Q: The target is a VRR-NUC domain-containing protein, or one domain of it: MAAREYKHQIAVMKWSRQPSIRGKWPELALLHHVKNETTEGEKQVAIDRAMGVKKGVPDLCLPVARGMYHGLYIELKSEKGRTSPEQDWWGERLIAQGFAWEVCHGWQSAVRTLEWYLNMSKPR

The starting design is a 65-residue minibinder: MTEEDLKFYKEFAASFFQMKKIQGSKLSEEKTAKEFSKLAKNNGVSETLADLLKKFYREAVEENR

Computed backbone of the complex, before any changes:
Amino acid sequence: MAAREYKHQIAVMKWSRQPSIRGKWPELALLHHVKNETTEGEKQVAIDRAMGVKKGVPDLCLPVARGMYHGLYIELKSEKGRTSPEQDWWGERLIAQGFAWEVCHGWQSAVRTLEWYLNMSKPR
Amino acid sequence: MTEEDLKFYKEFAASFFQMKKIQGSKLSEEKTAKEFSKLAKNNGVSETLADLLKKFYREAVEENR
């Protein structure tokens, strides 16, 4: 996660923990970060890879089914950030598996996306 | 297919349009059709549903001109 992008991720998580928000959507208890990068040296990279950390996995996962989707993955970007080839590869495959995959520029965009998602009807 | 099912799919297509509009995404009819085909497949329903979703999406687009 780029340094500016991690601030946006913290803001989304803070929003999700607000009592009024959590009361409205208890399912936000399932919103979590998926580790997708290592900032330390080569030894930690090898350990993380052995543990199953994968480059390009979206930053946030909400494993809650809504509408025709099995769950939501969010890729957080700064205002001018672009998705990488690895992120695009993951996005395409997540969509193929029936997940919503959304690229959100900034924490407010991610919050609007989460609200949109959770406002859809539960699956039939 | 029941009336409740048709309402659900119409609402879903409208929600899909609104999300893409909110995200500022310009989505071609070709890309939208591919996504609806994948959704229909992953929900264990026929390609006829993908065509229905395309119809409802097109209606949502026209209603927001």
């Amino acid at each position: 996660m780029a340094a500016r992008e991690y601030k946006h991720q913290i803001a989304v998580m803070k929003w999700s923990r607000q009592p009024s928000i959590r009361g409205k959507w208890p399912e936000l208890a399932l919103l979590h970060h998926v580790k997708n990068e290592t900032t330390e040296g080569e030894k930690q990279v090898a350990i993380d890879r052995a543990m199953g950390v994968k480059k390009g996995v979206p930053d946030l996962c909400l494993p809650v089914a809504r509408g025709m989707y099995h769950g939501l993955y969010i890729e957080l970007k700064s205002e001018k950030g672009r998705t990488s080839p690895e992120q695009d590869w993951w996005g395409e495959r997540l969509i193929a598996q029936g997940f919503a995959w959304e690229v959100c520029h900034g924490w407010q965009s991610a919050v609007r996306t989460l609200e949109w998602y959770l406002n859809m009807s539960k699956p039939r | 297919m029941t009336e409740e099912d048709l309402k659900f799919y119409k609402e879903f297509a409208a929600s899909f349009f609104q999300m893409k509009k909110i995200q500022g995404s310009k989505l071609s009819e070709e890309k939208t059709a591919k996504e609806f085909s994948k959704l229909a497949k992953n929900n264990g329903v026929s390609e006829t549903l993908a065509d229905l979703l395309k119809k409802f999406y097109r209606e949502a687009v026209e209603e927001n001109r």

Where do they meet?

A: Binder helix 1 lays Phe8 and Phe12 against the target loop around Met68, sets Ser15 and Met19 against target Trp116, and forms salt bridges with target Arg124 and Glu102. Helix 2 reaches target Met68, Tyr69 and the stretch from Ala96 to Gly98. All structures and outcomes here are computed predictions, not laboratory measurements.

Q: Is mutating binder alanine 40 to leucine favourable or unfavourable for binding?

A: Unfavourable, by prediction, so alanine stays. Ala40 only grazes target Met68, whereas leucine packs against it. Binder Leu39, however, loses its own contact with that methionine, and binder Lys20 loses its salt bridge to target Glu102. The added bulk may crowd a well-placed neighbour.

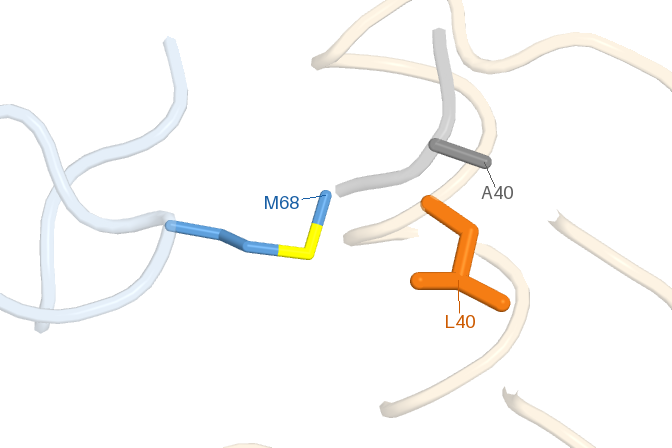
Alanine 40 to leucine beside target Met68, with the old side chain gray, the new one orange and the target blue. The close-ups each come from a single predicted structure, whose polar contacts are dashed; a bond that most other predictions lack is treated as absent in the text.

Q: After phenylalanine 12 to tyrosine, methionine 19 to alanine and leucine 49 to proline, does binding go down?

A: Yes, predicted binding falls sharply, and the mutations are dropped. Binder Phe12 normally rests on target Gly67, Met68, Tyr69 and Met120, and binder Met19 on target Glu102, Thr113 and Trp116. The variant cannot be placed reliably. Lost packing or a proline disrupting helix 3 could each contribute.

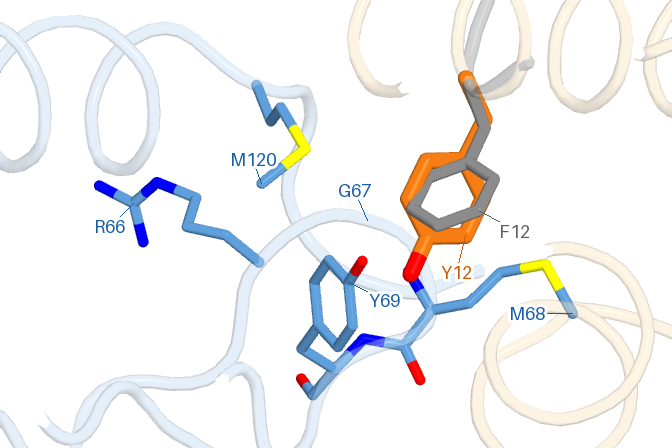
Phenylalanine 12 to tyrosine, overlaid on the earlier pose, with target Arg66, Gly67, Met68, Tyr69 and Met120.

Q: Does lysine 38 to tyrosine undermine what the best design so far does well?

A: No, it builds on it, with a large predicted gain, and is kept. Lysine hardly reaches target Glu92, Ile95 and Ala96, while tyrosine packs against the latter two. Binder Leu49 also settles onto target Met68. A broad ring probably covers the nonpolar helical patch better than a flexible, charged chain.

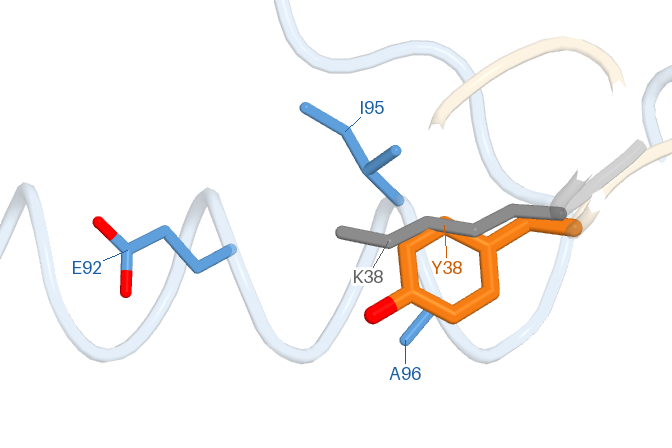
Lysine 38 to tyrosine near target Glu92, Ile95 and Ala96.

Q: Do glutamate 4 to aspartate, glutamate 11 to leucine and phenylalanine 12 to isoleucine make a better binder?

A: No, a far worse one is predicted, and none is kept. Beforehand, binder Glu4 pairs with target Arg124, and binder Glu11 just brushes target Ser121. Afterwards no dependable arrangement emerges. Losing the binder's well-packed Phe12 ring is a plausible cause, though it is not isolated.

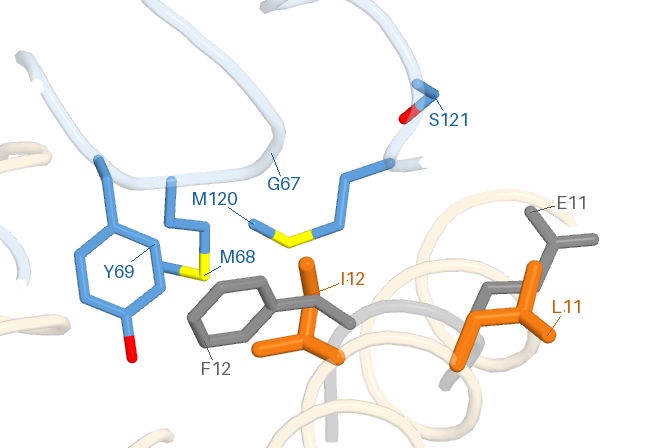
Phenylalanine 12 to isoleucine and glutamate 11 to leucine, with target Gly67, Met68, Tyr69, Met120 and Ser121.

Q: What do phenylalanine 8 to tryptophan, methionine 19 to leucine and asparagine 42 to phenylalanine mean for target engagement?

A: Much weaker engagement is expected, so they are discarded. Binder Trp8 gains a hydrogen bond to target Ser121 but gives up target Pro123, and binder Leu19 misses target Glu102. Binder Phe42 adds packing on target His70 but lacks asparagine's hydrogen bond to the target Ala96 backbone. The binder's Glu4 salt bridge also goes. The new contacts apparently do not repay these losses.

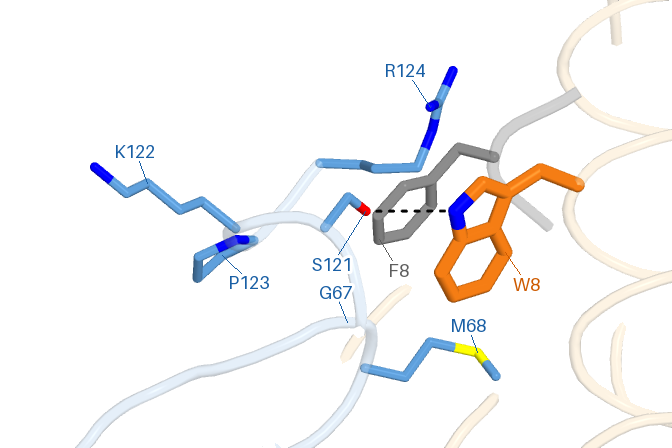
Phenylalanine 8 to tryptophan among target Gly67, Met68 and Ser121 through Arg124.

Q: With glutamate 4 to tryptophan and phenylalanine 8 to glutamine, does binding match, exceed or fall short of the best design so far?

A: It falls far short in the prediction, and both are rejected. Binder Phe8 spans two target loops, touching Gly67, Met68, Ser121, Pro123 and Arg124, while glutamine only skims Ser121. Binder Trp4 scarcely meets target Arg124, and the salt bridges from positions 4 and 5 both vanish. This end of helix 1 seems to lose its anchor.

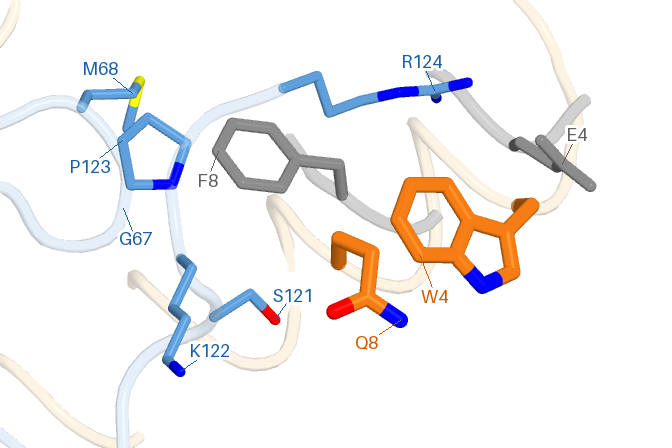
Phenylalanine 8 to glutamine and glutamate 4 to tryptophan, with target Gly67, Met68 and Ser121 through Arg124.

Q: Are phenylalanine 8 to isoleucine, serine 15 to aspartate and asparagine 42 to lysine favourable or unfavourable?

A: Strongly unfavourable, as modelled, so none carries forward. With no trustworthy placement, the new contacts are unknown. The mutations remove the loop-spanning ring and put charges where binder Ser15 and Asn42 hydrogen-bond to target Trp116 and Ala96, respectively. Any of these could be costly.

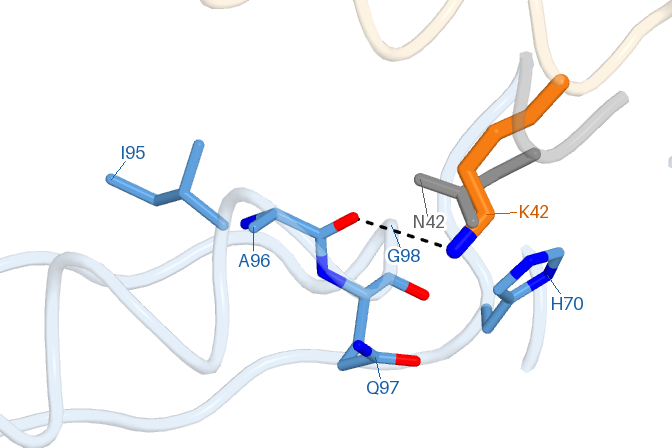
Asparagine 42 to lysine near target His70 and Ile95 through Gly98.

Q: Does binding go down after leucine 39 to methionine?

A: Yes, computed binding drops, so leucine stays. Both side chains lie against target Met68 and Tyr69, so the contacts do not explain it. Branched, less flexible leucine may simply fit better.

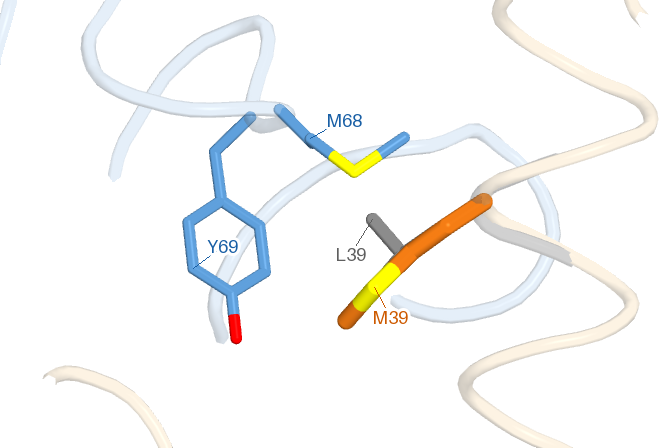
Leucine 39 to methionine beside target Met68 and Tyr69.

Q: Does isoleucine 22 to methionine undermine the best design so far?

A: No, it is predicted to keep pace, though it is not adopted here. Methionine packs against target Arg112, which isoleucine only grazes, but the added contact brings no evident benefit.

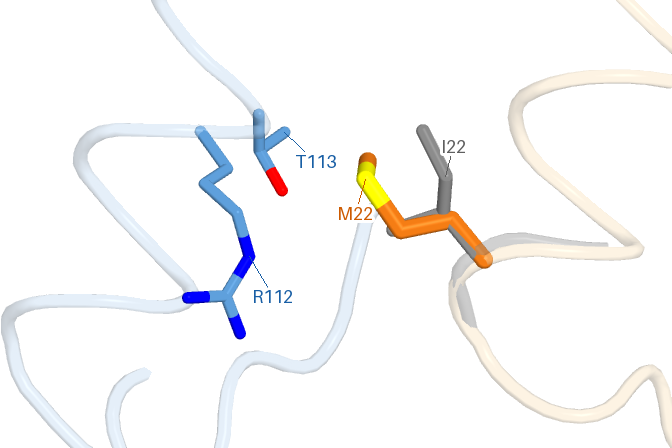
Isoleucine 22 to methionine near target Arg112 and Thr113.

Q: Do glutamate 35 to tryptophan and leucine 39 to valine make this a better binder?

A: No, a much worse one by prediction, and both are dropped. Binder Trp35 rests on target Ile95, as glutamate does. Binder Val39 keeps target Met68 but loses target Tyr69. The smaller side chain may fill this spot poorly, though tryptophan could share the blame.

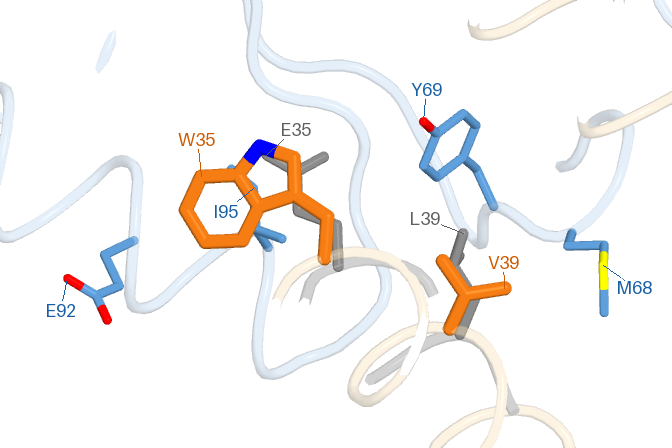
Leucine 39 to valine and glutamate 35 to tryptophan, with target Met68, Tyr69, Glu92 and Ile95.

Q: How should lysine 20 to histidine, tyrosine 38 to phenylalanine and asparagine 43 to methionine affect engagement?

A: Weaker engagement is expected, so they are set aside. Binder Phe38 still covers target Ile95 and Ala96. However, binder His20 loses the salt bridge to target Glu102, and binder Met43 loses the hydrogen bond to the target Met68 backbone, along with most of its packing. These losses may matter, but their effects are not separated.

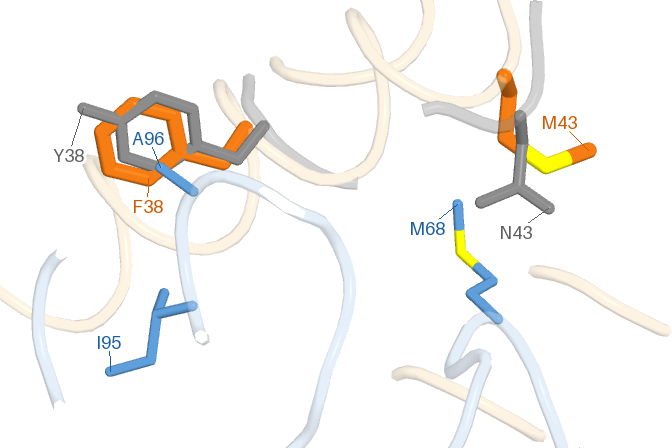
Tyrosine 38 to phenylalanine and asparagine 43 to methionine, with target Met68, Ile95 and Ala96.

Q: Does asparagine 42 to histidine retain, exceed or fall short of the binding of the best design so far?

A: It is predicted to fall short, so asparagine stays. Histidine preserves the hydrogen bond to the target Ala96 backbone and the packing on target Gln97 and Gly98, and adds target His70. The binder's distant Glu4 salt bridge disappears, but nothing local explains the decline.

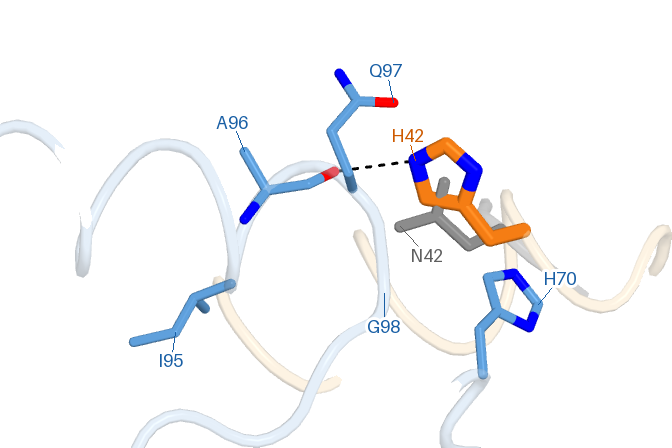
Asparagine 42 to histidine near target His70 and Ile95 through Gly98.

Q: Are threonine 48 to serine and lysine 54 to methionine favourable or unfavourable?

A: Favourable in the prediction, and both are kept. Neither helix 3 position holds a steady target contact before or after, so the effect is presumably indirect. Binder Met19 shifts from target Glu102 to target Tyr117 and Met120, and binder Ile22 gains target Ser109, while the binder's Glu4 salt bridge and Ser15 hydrogen bond go. These exchanges do not clearly explain the gain.

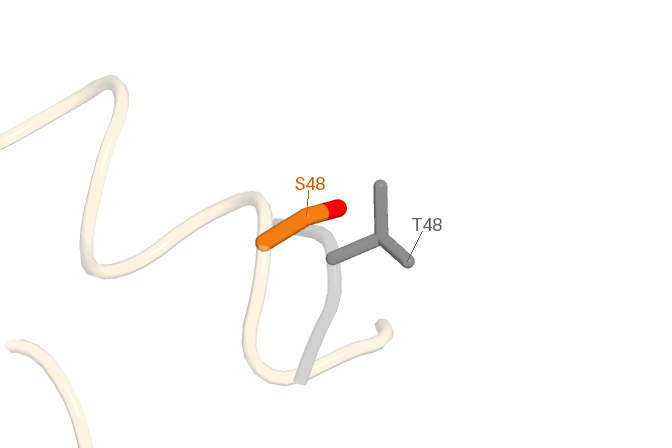
Threonine 48 to serine, with no target residue close enough to draw.

Q: After lysine 20 to glutamine, isoleucine 22 to methionine and leucine 49 to valine, does binding go down?

A: No, predicted binding goes up, and all three carry forward. Binder Gln20 gives up the salt bridge to target Glu102, suggesting that it is dispensable. Binder Met22 keeps target Arg112 and Trp116 but not Ser109, and position 49 still only brushes target Met68. Binder Phe8 regains target Pro123, binder Ser15 recovers its hydrogen bond, and binder Met19 shifts back. No single mutation can take the credit.

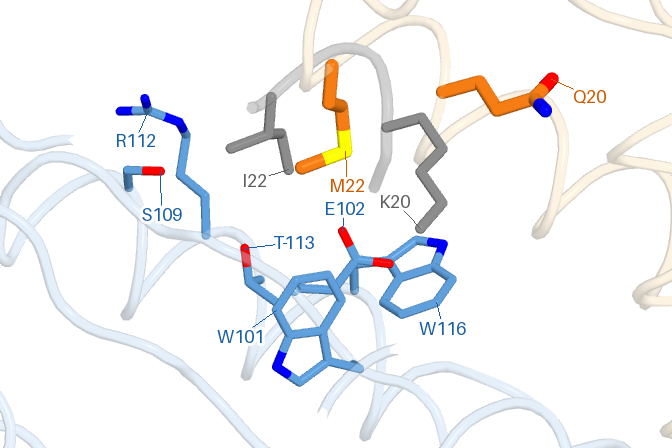
Isoleucine 22 to methionine and lysine 20 to glutamine, with target Glu102, Ser109, Arg112 and Trp116.

Q: Does aspartate 5 to glutamate undermine the best design so far?

A: No, modelled binding keeps pace, and aspartate stays. Both acids form a salt bridge with target Arg124. The longer glutamate also leans against it, apparently to little effect.

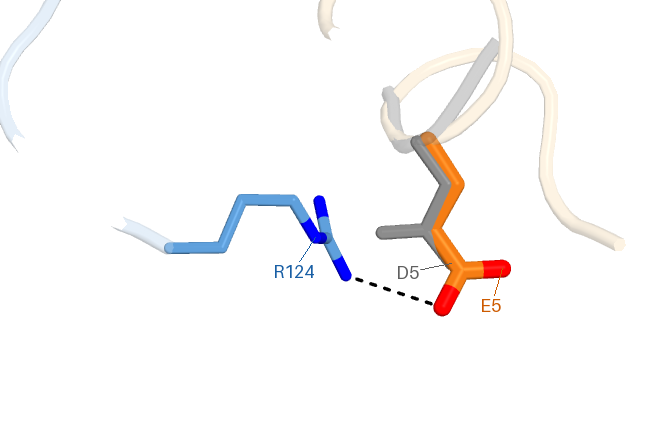
Aspartate 5 to glutamate beside target Arg124.

Q: Do phenylalanine 12 to tyrosine, leucine 39 to valine and asparagine 43 to isoleucine make a better binder?

A: No, the prediction is far worse, and none is kept. Binder Tyr12 adds a hydrogen bond to target Tyr69 but leaves target Gly67. Binder Val39 loses target Gly98, and binder Ile43 lacks the hydrogen bond to the target Met68 backbone. Binder Phe8 also sheds much of its packing. New polar contacts elsewhere seem unable to offset the disturbed centre.

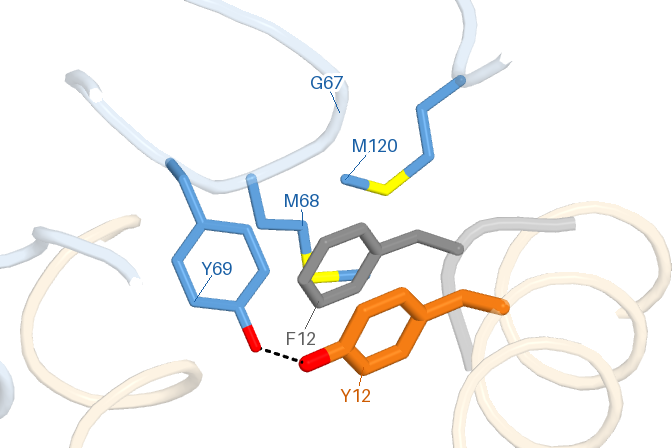
Phenylalanine 12 to tyrosine with target Gly67, Met68, Tyr69 and Met120.

Q: Which design is best overall?

A: The one carrying Gln20, Met22, Tyr38, Ser48, Val49 and Met54, which has a confidently modelled interface and is predicted to be far better than the start: MTEEDLKFYKEFAASFFQMQKMQGSKLSEEKTAKEFSYLAKNNGVSESVADLLMKFYREAVEENR

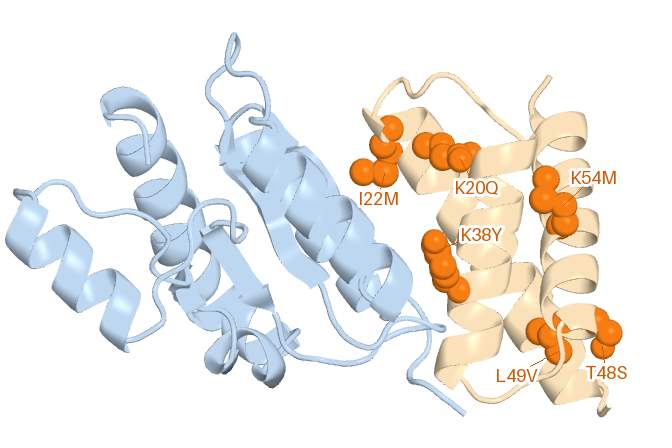
The final complex, with the target pale blue, the binder pale orange and side chains that differ from the start as orange spheres.

Q: What does this target want from a binder?

A: The predictions favour tyrosine at binder position 38, over target Ile95 and Ala96, which is the clearest single gain. They favour keeping binder Phe8, Phe12 and Leu39 around target Met68, a small residue at 40, and asparagines at 42 and 43 to hydrogen-bond with the target backbone. Binder Ser15, Met19 and Met22 line the face around target Trp116, and either acid at position 5 suits target Arg124.

They disfavour leucine at 40, methionine at 39 and histidine at 42. Every design replacing binder Phe8 or Phe12 fares far worse, though those positions, like 15, 19 and 43, change only alongside others. Extra bulk or an extra contact alone is no assurance of better predicted binding.